Client: The site I'm looking at on a bacterial flavin reductase has a tryptophan on a helix, its broad ring available for a nanobody to lean against.
Target sequence: MKRTPITFSQLKAQPFEIFNTGWFILSAGDFAKGEYNGMTISWGSFGTLWGKPFAMVVVRPQRHTLPFLDNGDSFTLSAFGPEHKDALKFFGSKSGAQFDKFKETGLIAEAAQSVAAPAIAEAELVIECRKTYADWMKPECFIDTKAIADWYPAKDFHKIVFGEVTAVSAVEKYWK
Starting nanobody: EVQLVESGGGLVQAGGSLRLSCVASGIEISFHYLAWYRQPPGNERDWVATIYDDITEYADSVKGRFTVSRDNAKNTLYLQMNSLEPEDTATYYCWDAFDRIWGQGTLVTVSS

The two are predicted to dock like this:
């Protein structure tokens, strides 16, 4: 099925399931310049901040996609049907420094509707975002300090990145 | 029955090598945040190494001597330990942060 443009208010998704079980590919960079990268994520959120719809993602400092996310103004989140799970596993477990992940998986990067970061042709849902706020998680800001011991023994705290949702496209199951 | 089971420990002379395994059952640990910890006799558990996606990280005391890896097909986490020193004597545990579970441990004793 081909995605169609929808408004953010039409979007119907179960956020805990789509992130934790479905996963997204986070893409960043500039498609028109051929300078982009992507990685699978299972952590993030949607909501309303500053009167606008947002998506929030977290990225560890070692990920190859991070320089593309830092240097550009935008990112996209692409969700897929289950037939693409192996491609999602590849994007999650391999570094873009060593692999051209789009070539290796056969997923096709394409121009997004509203941002420079690429969309992915095979995705069932694409959420396009303009970055609005980013900062590193700081150890002194953790209230639940067990999270530091559990997830950050190497002190490789995630960068938190917010983006205002500027466009959404989806197949029918995400808006009917 | 979710379990992590370590094996491969034993007695080894200083300068020797051991390979530890941690086999998961009841869960799939592919793409999980996985780590090795060790508990020297009479001390607290210390972090040793982490593997998550394409990222590996090591405690300073083991860098260059230990290598963490995984085999997703066998649902197994490994720790290759080379150039062992008596200070490496400990019970070694694997940890899965997603499920918050520990293995039961495998004892490594390094004699001088």
């Amino acid at each position: 099925m081909k995605r169609t443009p929808i408004t953010f208010s039409q979007l119907k998704a179960q956020p805990f399931e789509i992130f934790n079980t479905g996963w997204f590919i986070l893409s960043a960079g500039d498609f028109a310049k051929g300078e982009y990268n992507g990685m699978t994520i299972s952590w993030g959120s949607f909501g309303t901040l500053w009167g606008k719809p947002f998506a929030m993602v977290v990225v560890r400092p070692q990920r190859h996609t991070l320089p593309f996310l830092d240097n550009g103004d935008s990112f996209t989140l692409s969700a897929f049907g289950p037939e693409h799970k192996d491609a999602l596993k590849f994007f999650g477990s391999k570094s873009g420094a060593q692999f051209d992940k789009f070539k290796e998986t056969g997923l096709i990067a394409e121009a997004a509707q509203s941002v420079a970061a690429p969309a992915i042709a095979e995705a069932e849902l694409v959420i396009e975002c303009r970055k609005t706020y980013a900062d590193w998680m700081k150890p002194e800001c953790f209230i639940d300090t067990k999270a530091i011991a559990d997830w950050y023994p190497a002190k490789d705290f995630h960068k938190i990145v917010f983006g205002e949702v500027t466009a959404v496209s989806a197949v029918e199951k995400y808006w009917k | 029955e979710v379990q992590l089971v370590e094996s491969g420990g034993g007695l080894v002379q200083a300068g020797g090598s051991l390979r530890l395994s941690c086999v998961a059952s009841g869960i799939e640990i592919s793409f999980h945040y996985l780590a090795w910890y060790r508990q020297p006799p009479g001390n607290e558990r210390d972090w040793v190494a982490t593997i998550y996606d394409d990222i590996t990280e090591y405690a300073d005391s083991v860098k260059g001597r230990f290598t963490v890896s995984r085999d997703n097909a066998k649902n197994t986490l490994y720790l290759q330990m080379n150039s062992l020193e008596p200070e490496d004597t400990a019970t070694y545990y694997c940890w899965d942060a997603f499920d918050r579970i520990w293995g039961q441990g495998t004892l490594v004793t390094v004699s001088s």

Consultant: That is the target's W151, beside D150 and the P153 loop. The site also includes a loop bearing R60, Q62 and R63, and the stretch from K89 to S95. Numbering runs sequentially along each chain, with no antibody scheme. The structures and binding effects here are computed guesses, presumably sensible ones, rather than measurements.

Client: The first design makes the nanobody swaps F31W/I55L. F31 in CDR1 rests on target K89 and S93, and I55 in CDR2 on target R60, Q62 and R63.

Consultant: The pair is predicted to be very harmful, leaving no reliable binding pose. The larger ring may crowd its spot, or leucine's different branching may fit poorly.

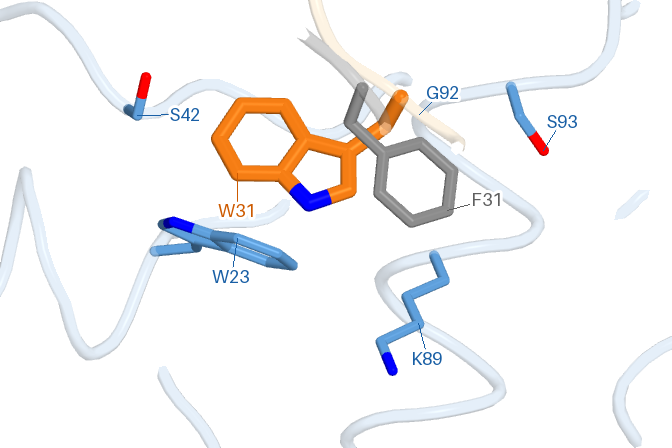
F31W near target W23, K89, G92 and S93, with the old side chain gray, the new one orange and target residues blue. In every panel, a dashed line is a polar contact in that particular model; the text follows the consensus of the predictions, so the two can differ.

Client: What about I55Y/W95R? I55 lies along that arginine loop, and the nanobody's W95, in CDR3, lies against target D150.

Consultant: The prediction is strongly harmful, with no trustworthy placement. Arginine might seem to suit D150, but the nanobody's R100 already pairs with it. Losing the tryptophan's packing or adding bulk at 55 could be responsible.

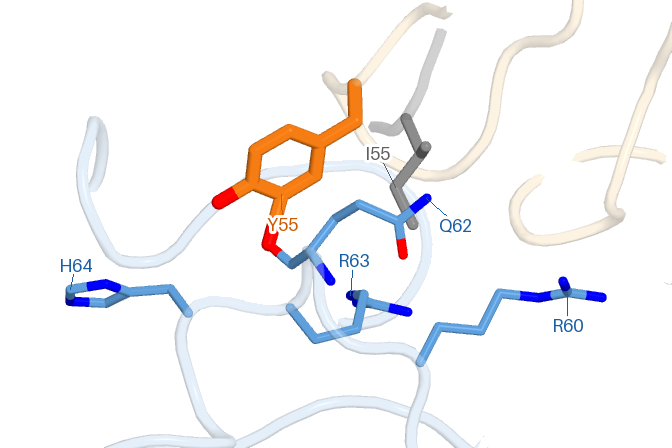
I55Y beside target R60, Q62, R63 and H64.

Client: Take Y33F/E57N. Y33 touches target R60, W151 and P153 and hydrogen bonds to the W151 backbone. E57 hydrogen bonds to target Q62 and touches A154.

Consultant: This is predicted to be clearly helpful, and becomes the parent sequence. F33 keeps the packing without the hydrogen bond. N57 stays on A154 and trades Q62 for a hydrogen bond to target D156. A neutral amide probably suits that acidic neighbor better than glutamate does, though the swaps can't be credited separately.

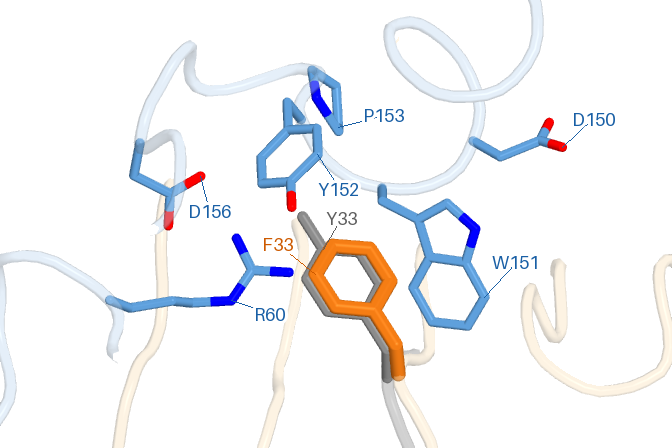
Y33F among target R60, D150, W151 and P153.

Client: On that parent, how does T50N/I55Y fare? T50 in CDR2 only grazes target P153, while I55 covers the arginine loop.

Consultant: It is predicted to be very harmful, and the pose becomes uncertain. Tyrosine at 55 recurs, which suggests that a large ring fits badly there, but it is never tested alone.

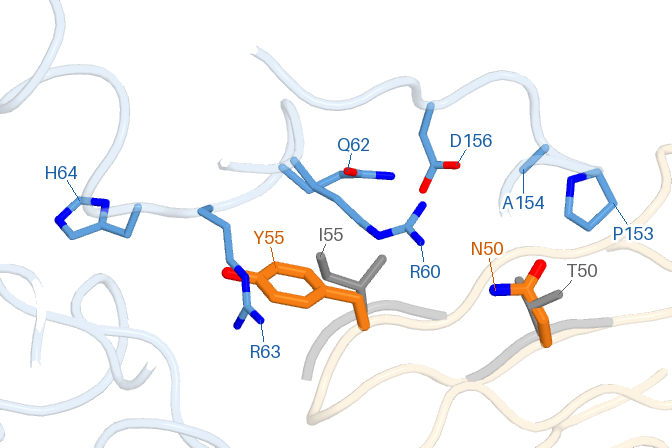
T50N/I55Y overlaid on the parent's pose, near target R60, Q62, R63 and P153.

Client: And D53E/N57Y? D53 forms a salt bridge with target R63 and touches G92. N57 has its contacts with A154 and D156.

Consultant: Together they are predicted to be severely harmful, with no dependable complex. A longer acid might misalign the salt bridge, and tyrosine might not fit where the small amide meets D156.

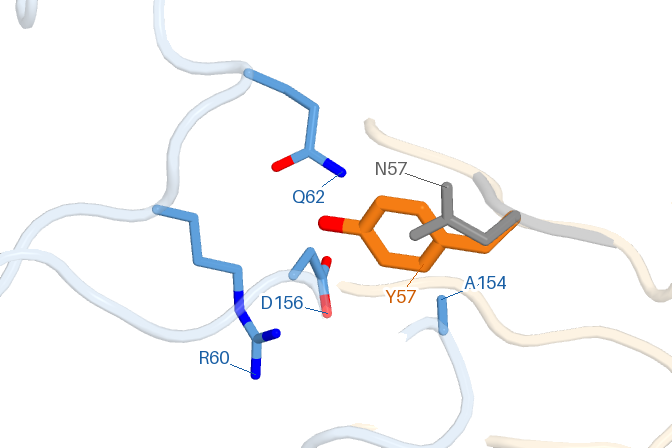
N57Y overlaid on the parent's pose, near target R60, Q62, A154 and D156.

Client: What does T50D do alone, given how lightly T50 brushes target P153?

Consultant: It is predicted to be very harmful, and no convincing pose remains. So faint a contact doesn't explain that. Possibly the charge ends up partly buried beside the proline without a partner.

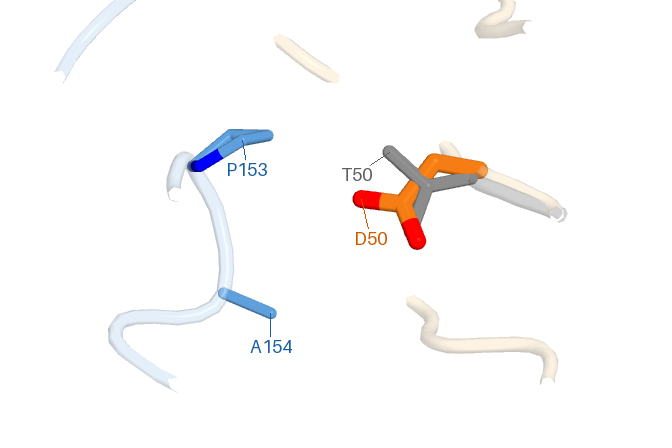
T50D overlaid on the parent's pose, near target P153 and A154.

Client: Consider D54E. D54 also forms a salt bridge with target R63, and lies against K94 and S95.

Consultant: That swap is predicted to be harmless, with no real gain, so the parent stays. Glutamate keeps the same contacts, suggesting there is room for a longer acid.

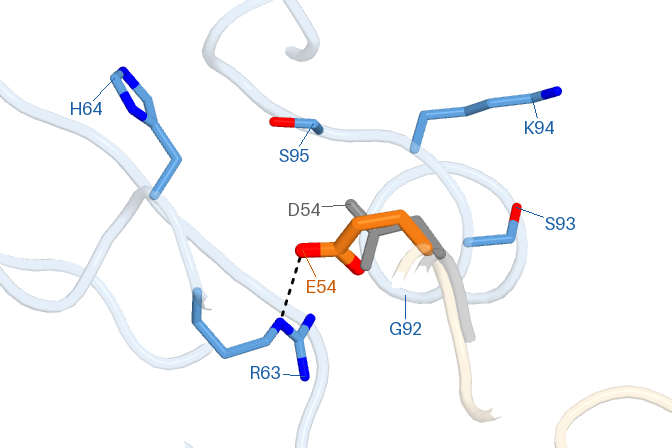
D54E beside target R63, K94 and S95.

Client: What about F31Y/D54R? In this parent F31 sits on target W23 and K89, and D54 pairs with R63.

Consultant: The combination is predicted to be strongly harmful, without a credible pose. Arginine would face the positive R63 and K94, and tyrosine adds a hydroxyl to a largely nonpolar contact. Either could be costly.

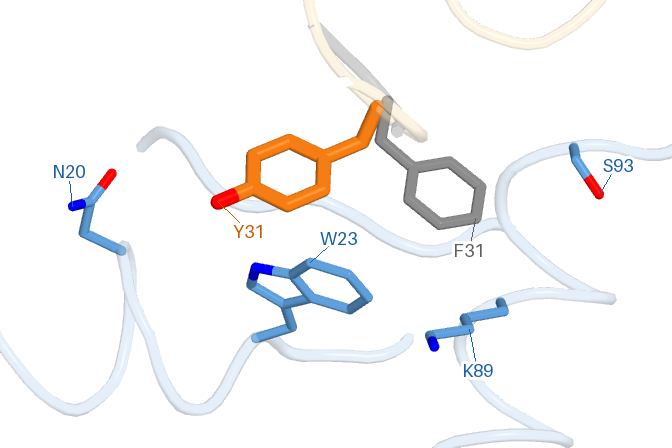
F31Y overlaid on the parent's pose, near target N20, W23, K89 and S93.

Client: How about F31W/D53Y, replacing the ring on target W23 and K89 and the acid on R63 and G92?

Consultant: Very harmful is the prediction here too, with the nanobody's placement unresolved. Tyrosine cannot keep the salt bridge, and both swaps add bulk where space may be limited.

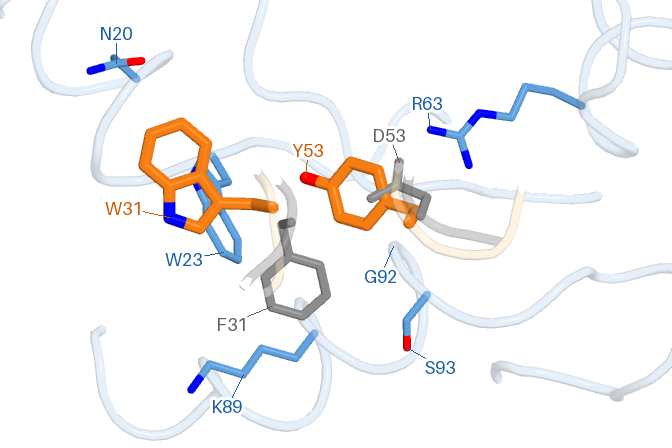
F31W/D53Y overlaid on the parent's pose, near target W23, R63, K89 and G92.

Client: Then F33R/F98H. F33 contacts target R60, W151 and P153, and F98 in CDR3 contacts target W43 and W151.

Consultant: This design is predicted to be severely harmful and has no reliable pose. Arginine at 33 would put a positive charge beside R60, a plausible cause, although the histidine arrives with it.

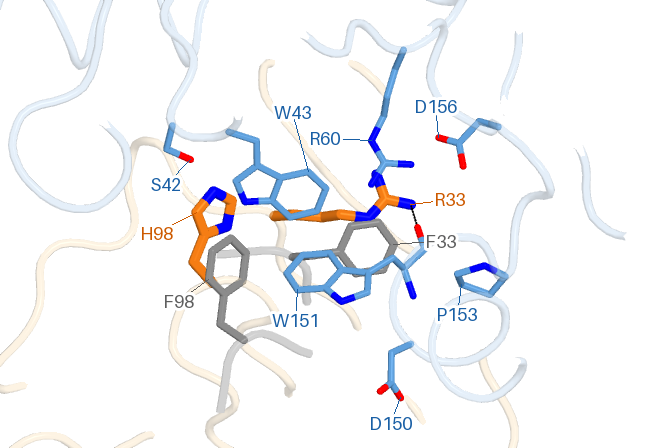
F33R/F98H near target W43, R60, W151 and P153.

Client: And F31Q alone, at the contact with target W23 and K89?

Consultant: By itself it is predicted to be very harmful, leaving the pose in doubt. Glutamine probably cannot replace a flat, nonpolar ring against the tryptophan and the lysine's carbon chain.

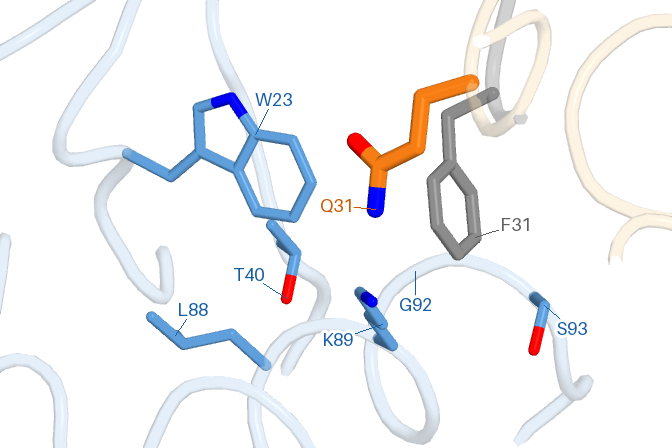
F31Q overlaid on the parent's pose, near target W23, K89, G92 and S93.

Client: What of F31L/F33E? Those rings sit on target W23 and K89, and on R60, W151 and P153, respectively.

Consultant: The pair is predicted to be strongly harmful, though a pose survives. L31 touches W23, T40 and G92 but leaves K89. E33 forms a salt bridge with R60 and keeps W151, but loses P153. Elsewhere, the nanobody's D53 gains target S93, D54 loses its bridge to R63, and I55 comes off R60. The new charge pair apparently cannot repay the disrupted packing.

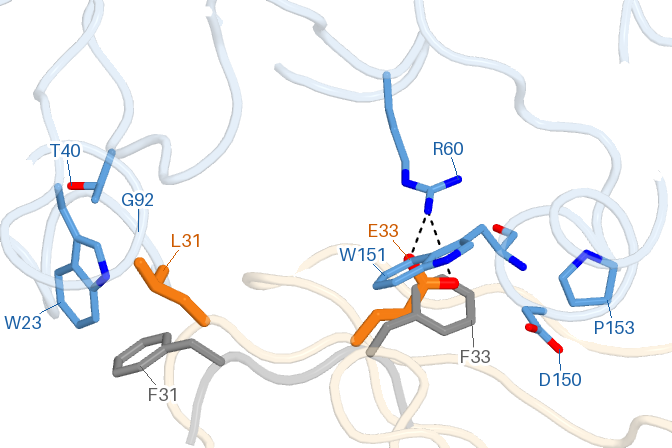
F31L/F33E among target W23, T40, R60, G92 and W151.

Client: Take Y52F/D54A. Y52 in CDR2 leans on target R60, while D54 engages R63, K94 and S95.

Consultant: This is predicted to be harmless but no better, so the parent is kept. F52 touches target W43 and R60. A54 touches S93 and K94, and its backbone hydrogen bonds to that of G92, while the nanobody's D53 packs less against R63. The salt bridge from 54 seems dispensable, perhaps because the new contacts compensate.

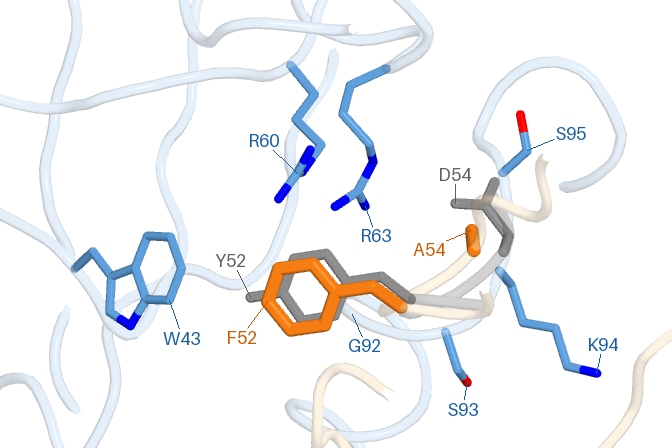
Y52F/D54A near target W43, R60, R63, G92, S93 and K94.

Client: What happens with A97I? That CDR3 alanine sits against target W151.

Consultant: The swap is predicted to be very harmful, with no settled pose. A methyl group probably fills the available space, so a branched side chain would push the tryptophan away.

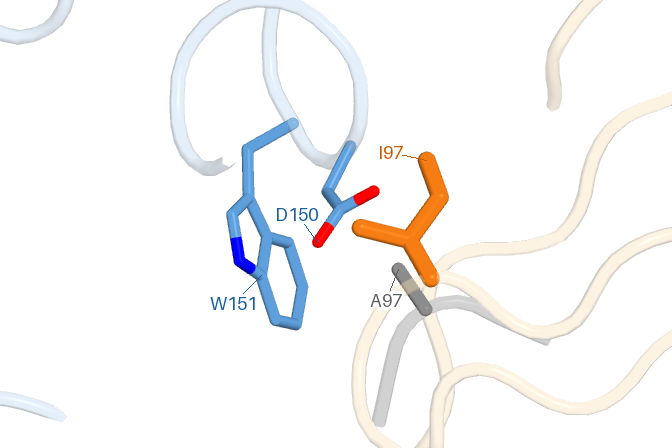
A97I overlaid on the parent's pose, beside target D150 and W151.

Client: And D53N/I55T? D53 pairs with target R63 and touches G92, and I55 spans R60, Q62 and R63.

Consultant: These modest-looking swaps are predicted to be severely harmful, and the complex becomes uncertain. One removes a charge and the other shrinks a nonpolar surface, so both plausibly weaken the hold on R63.

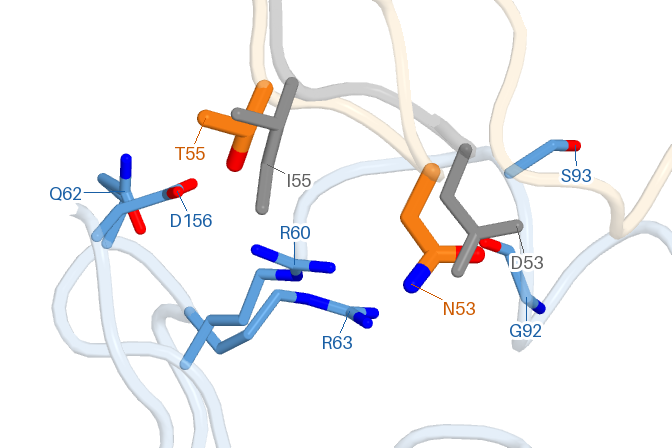
D53N/I55T near target R60, Q62, R63 and G92.

Client: How does S30E/F98Q do? S30 in CDR1 has no consistent target contact, and F98 lies on target W43 and W151.

Consultant: It is predicted to be plainly helpful, and becomes the parent sequence. E30 just brushes target K89 and S93. Q98 keeps W151 but gives up W43, and the nanobody's Y52 eases off R60. An acid near the lysine may add attraction, but the contacts don't clearly explain the gain or show which swap supplies it.

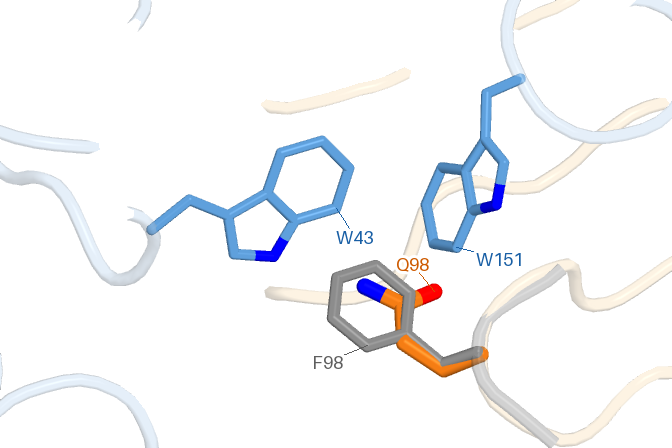
F98Q beside target W43 and W151.

Client: From there, what about Q98H, with Q98 resting on target W151?

Consultant: The prediction is harmless, essentially unchanged, and the parent keeps glutamine. Histidine also rests on W151. That tolerance points toward F33R as the trouble in F33R/F98H, although the parent differs.

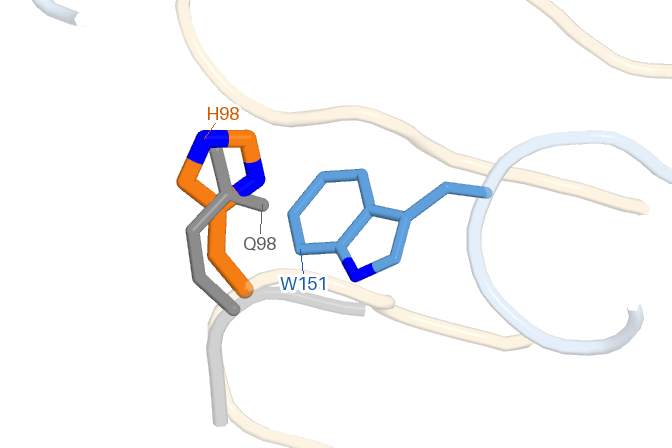
Q98H beside target W151.

Client: And Y52E? Y52 now makes only glancing contact with target S42 and R60.

Consultant: This swap is predicted to be clearly helpful and is carried forward. E52 forms a salt bridge with R60, so a loosely engaged ring gives way to a charge partner, the likely source of the gain. The nanobody's E30 also forms a salt bridge with target K89 and F31 gains G92 and S93, while D54 leaves K94.

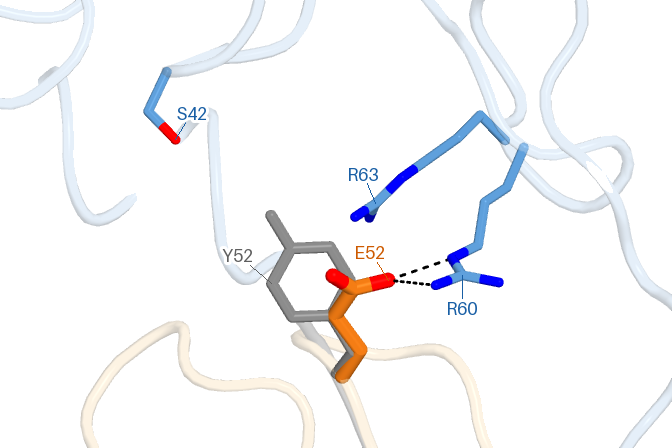
Y52E beside target S42, R60 and R63.

Client: Which design comes out best overall?

Consultant: That one, carrying S30E/Y33F/Y52E/E57N/F98Q. It is predicted to be far better than the start, with a confidently modelled interface.
Final nanobody: EVQLVESGGGLVQAGGSLRLSCVASGIEIEFHFLAWYRQPPGNERDWVATIEDDITNYADSVKGRFTVSRDNAKNTLYLQMNSLEPEDTATYYCWDAQDRIWGQGTLVTVSS

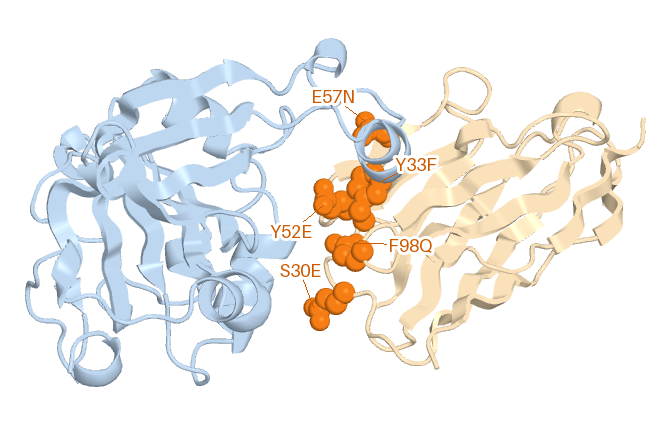
The whole final complex, target pale blue and nanobody pale orange, with side chains that differ from the start as orange spheres.

Client: So what does this target want from a binder?

Consultant: The predictions favor acids facing its positive residues, around a closely fitted nonpolar center. On the nanobody, that means E52 for target R60, D53 for R63 and probably E30 for K89. Position 54 is more forgiving, accepting glutamate, or alanine alongside Y52F.

For packing, they favor phenylalanine at 31 against target W23 and K89, phenylalanine at 33 against R60, W151 and P153, and little alanine at 97 against W151. Isoleucine at 55 looks worth keeping, though it is only ever changed in pairs. Glutamine or histidine serves at 98, and asparagine at 57 suits target D156. The nanobody's Y37, W47, W95 and R100 complete the contact from target A149 to A154, with R100 pairing with D150.

The clearest things to avoid are glutamine at 31, aspartate at 50 and isoleucine's bulk at 97. The paired swaps also argue against a charge at 33, big rings at 53 or 55, and positive side chains facing the target's arginines.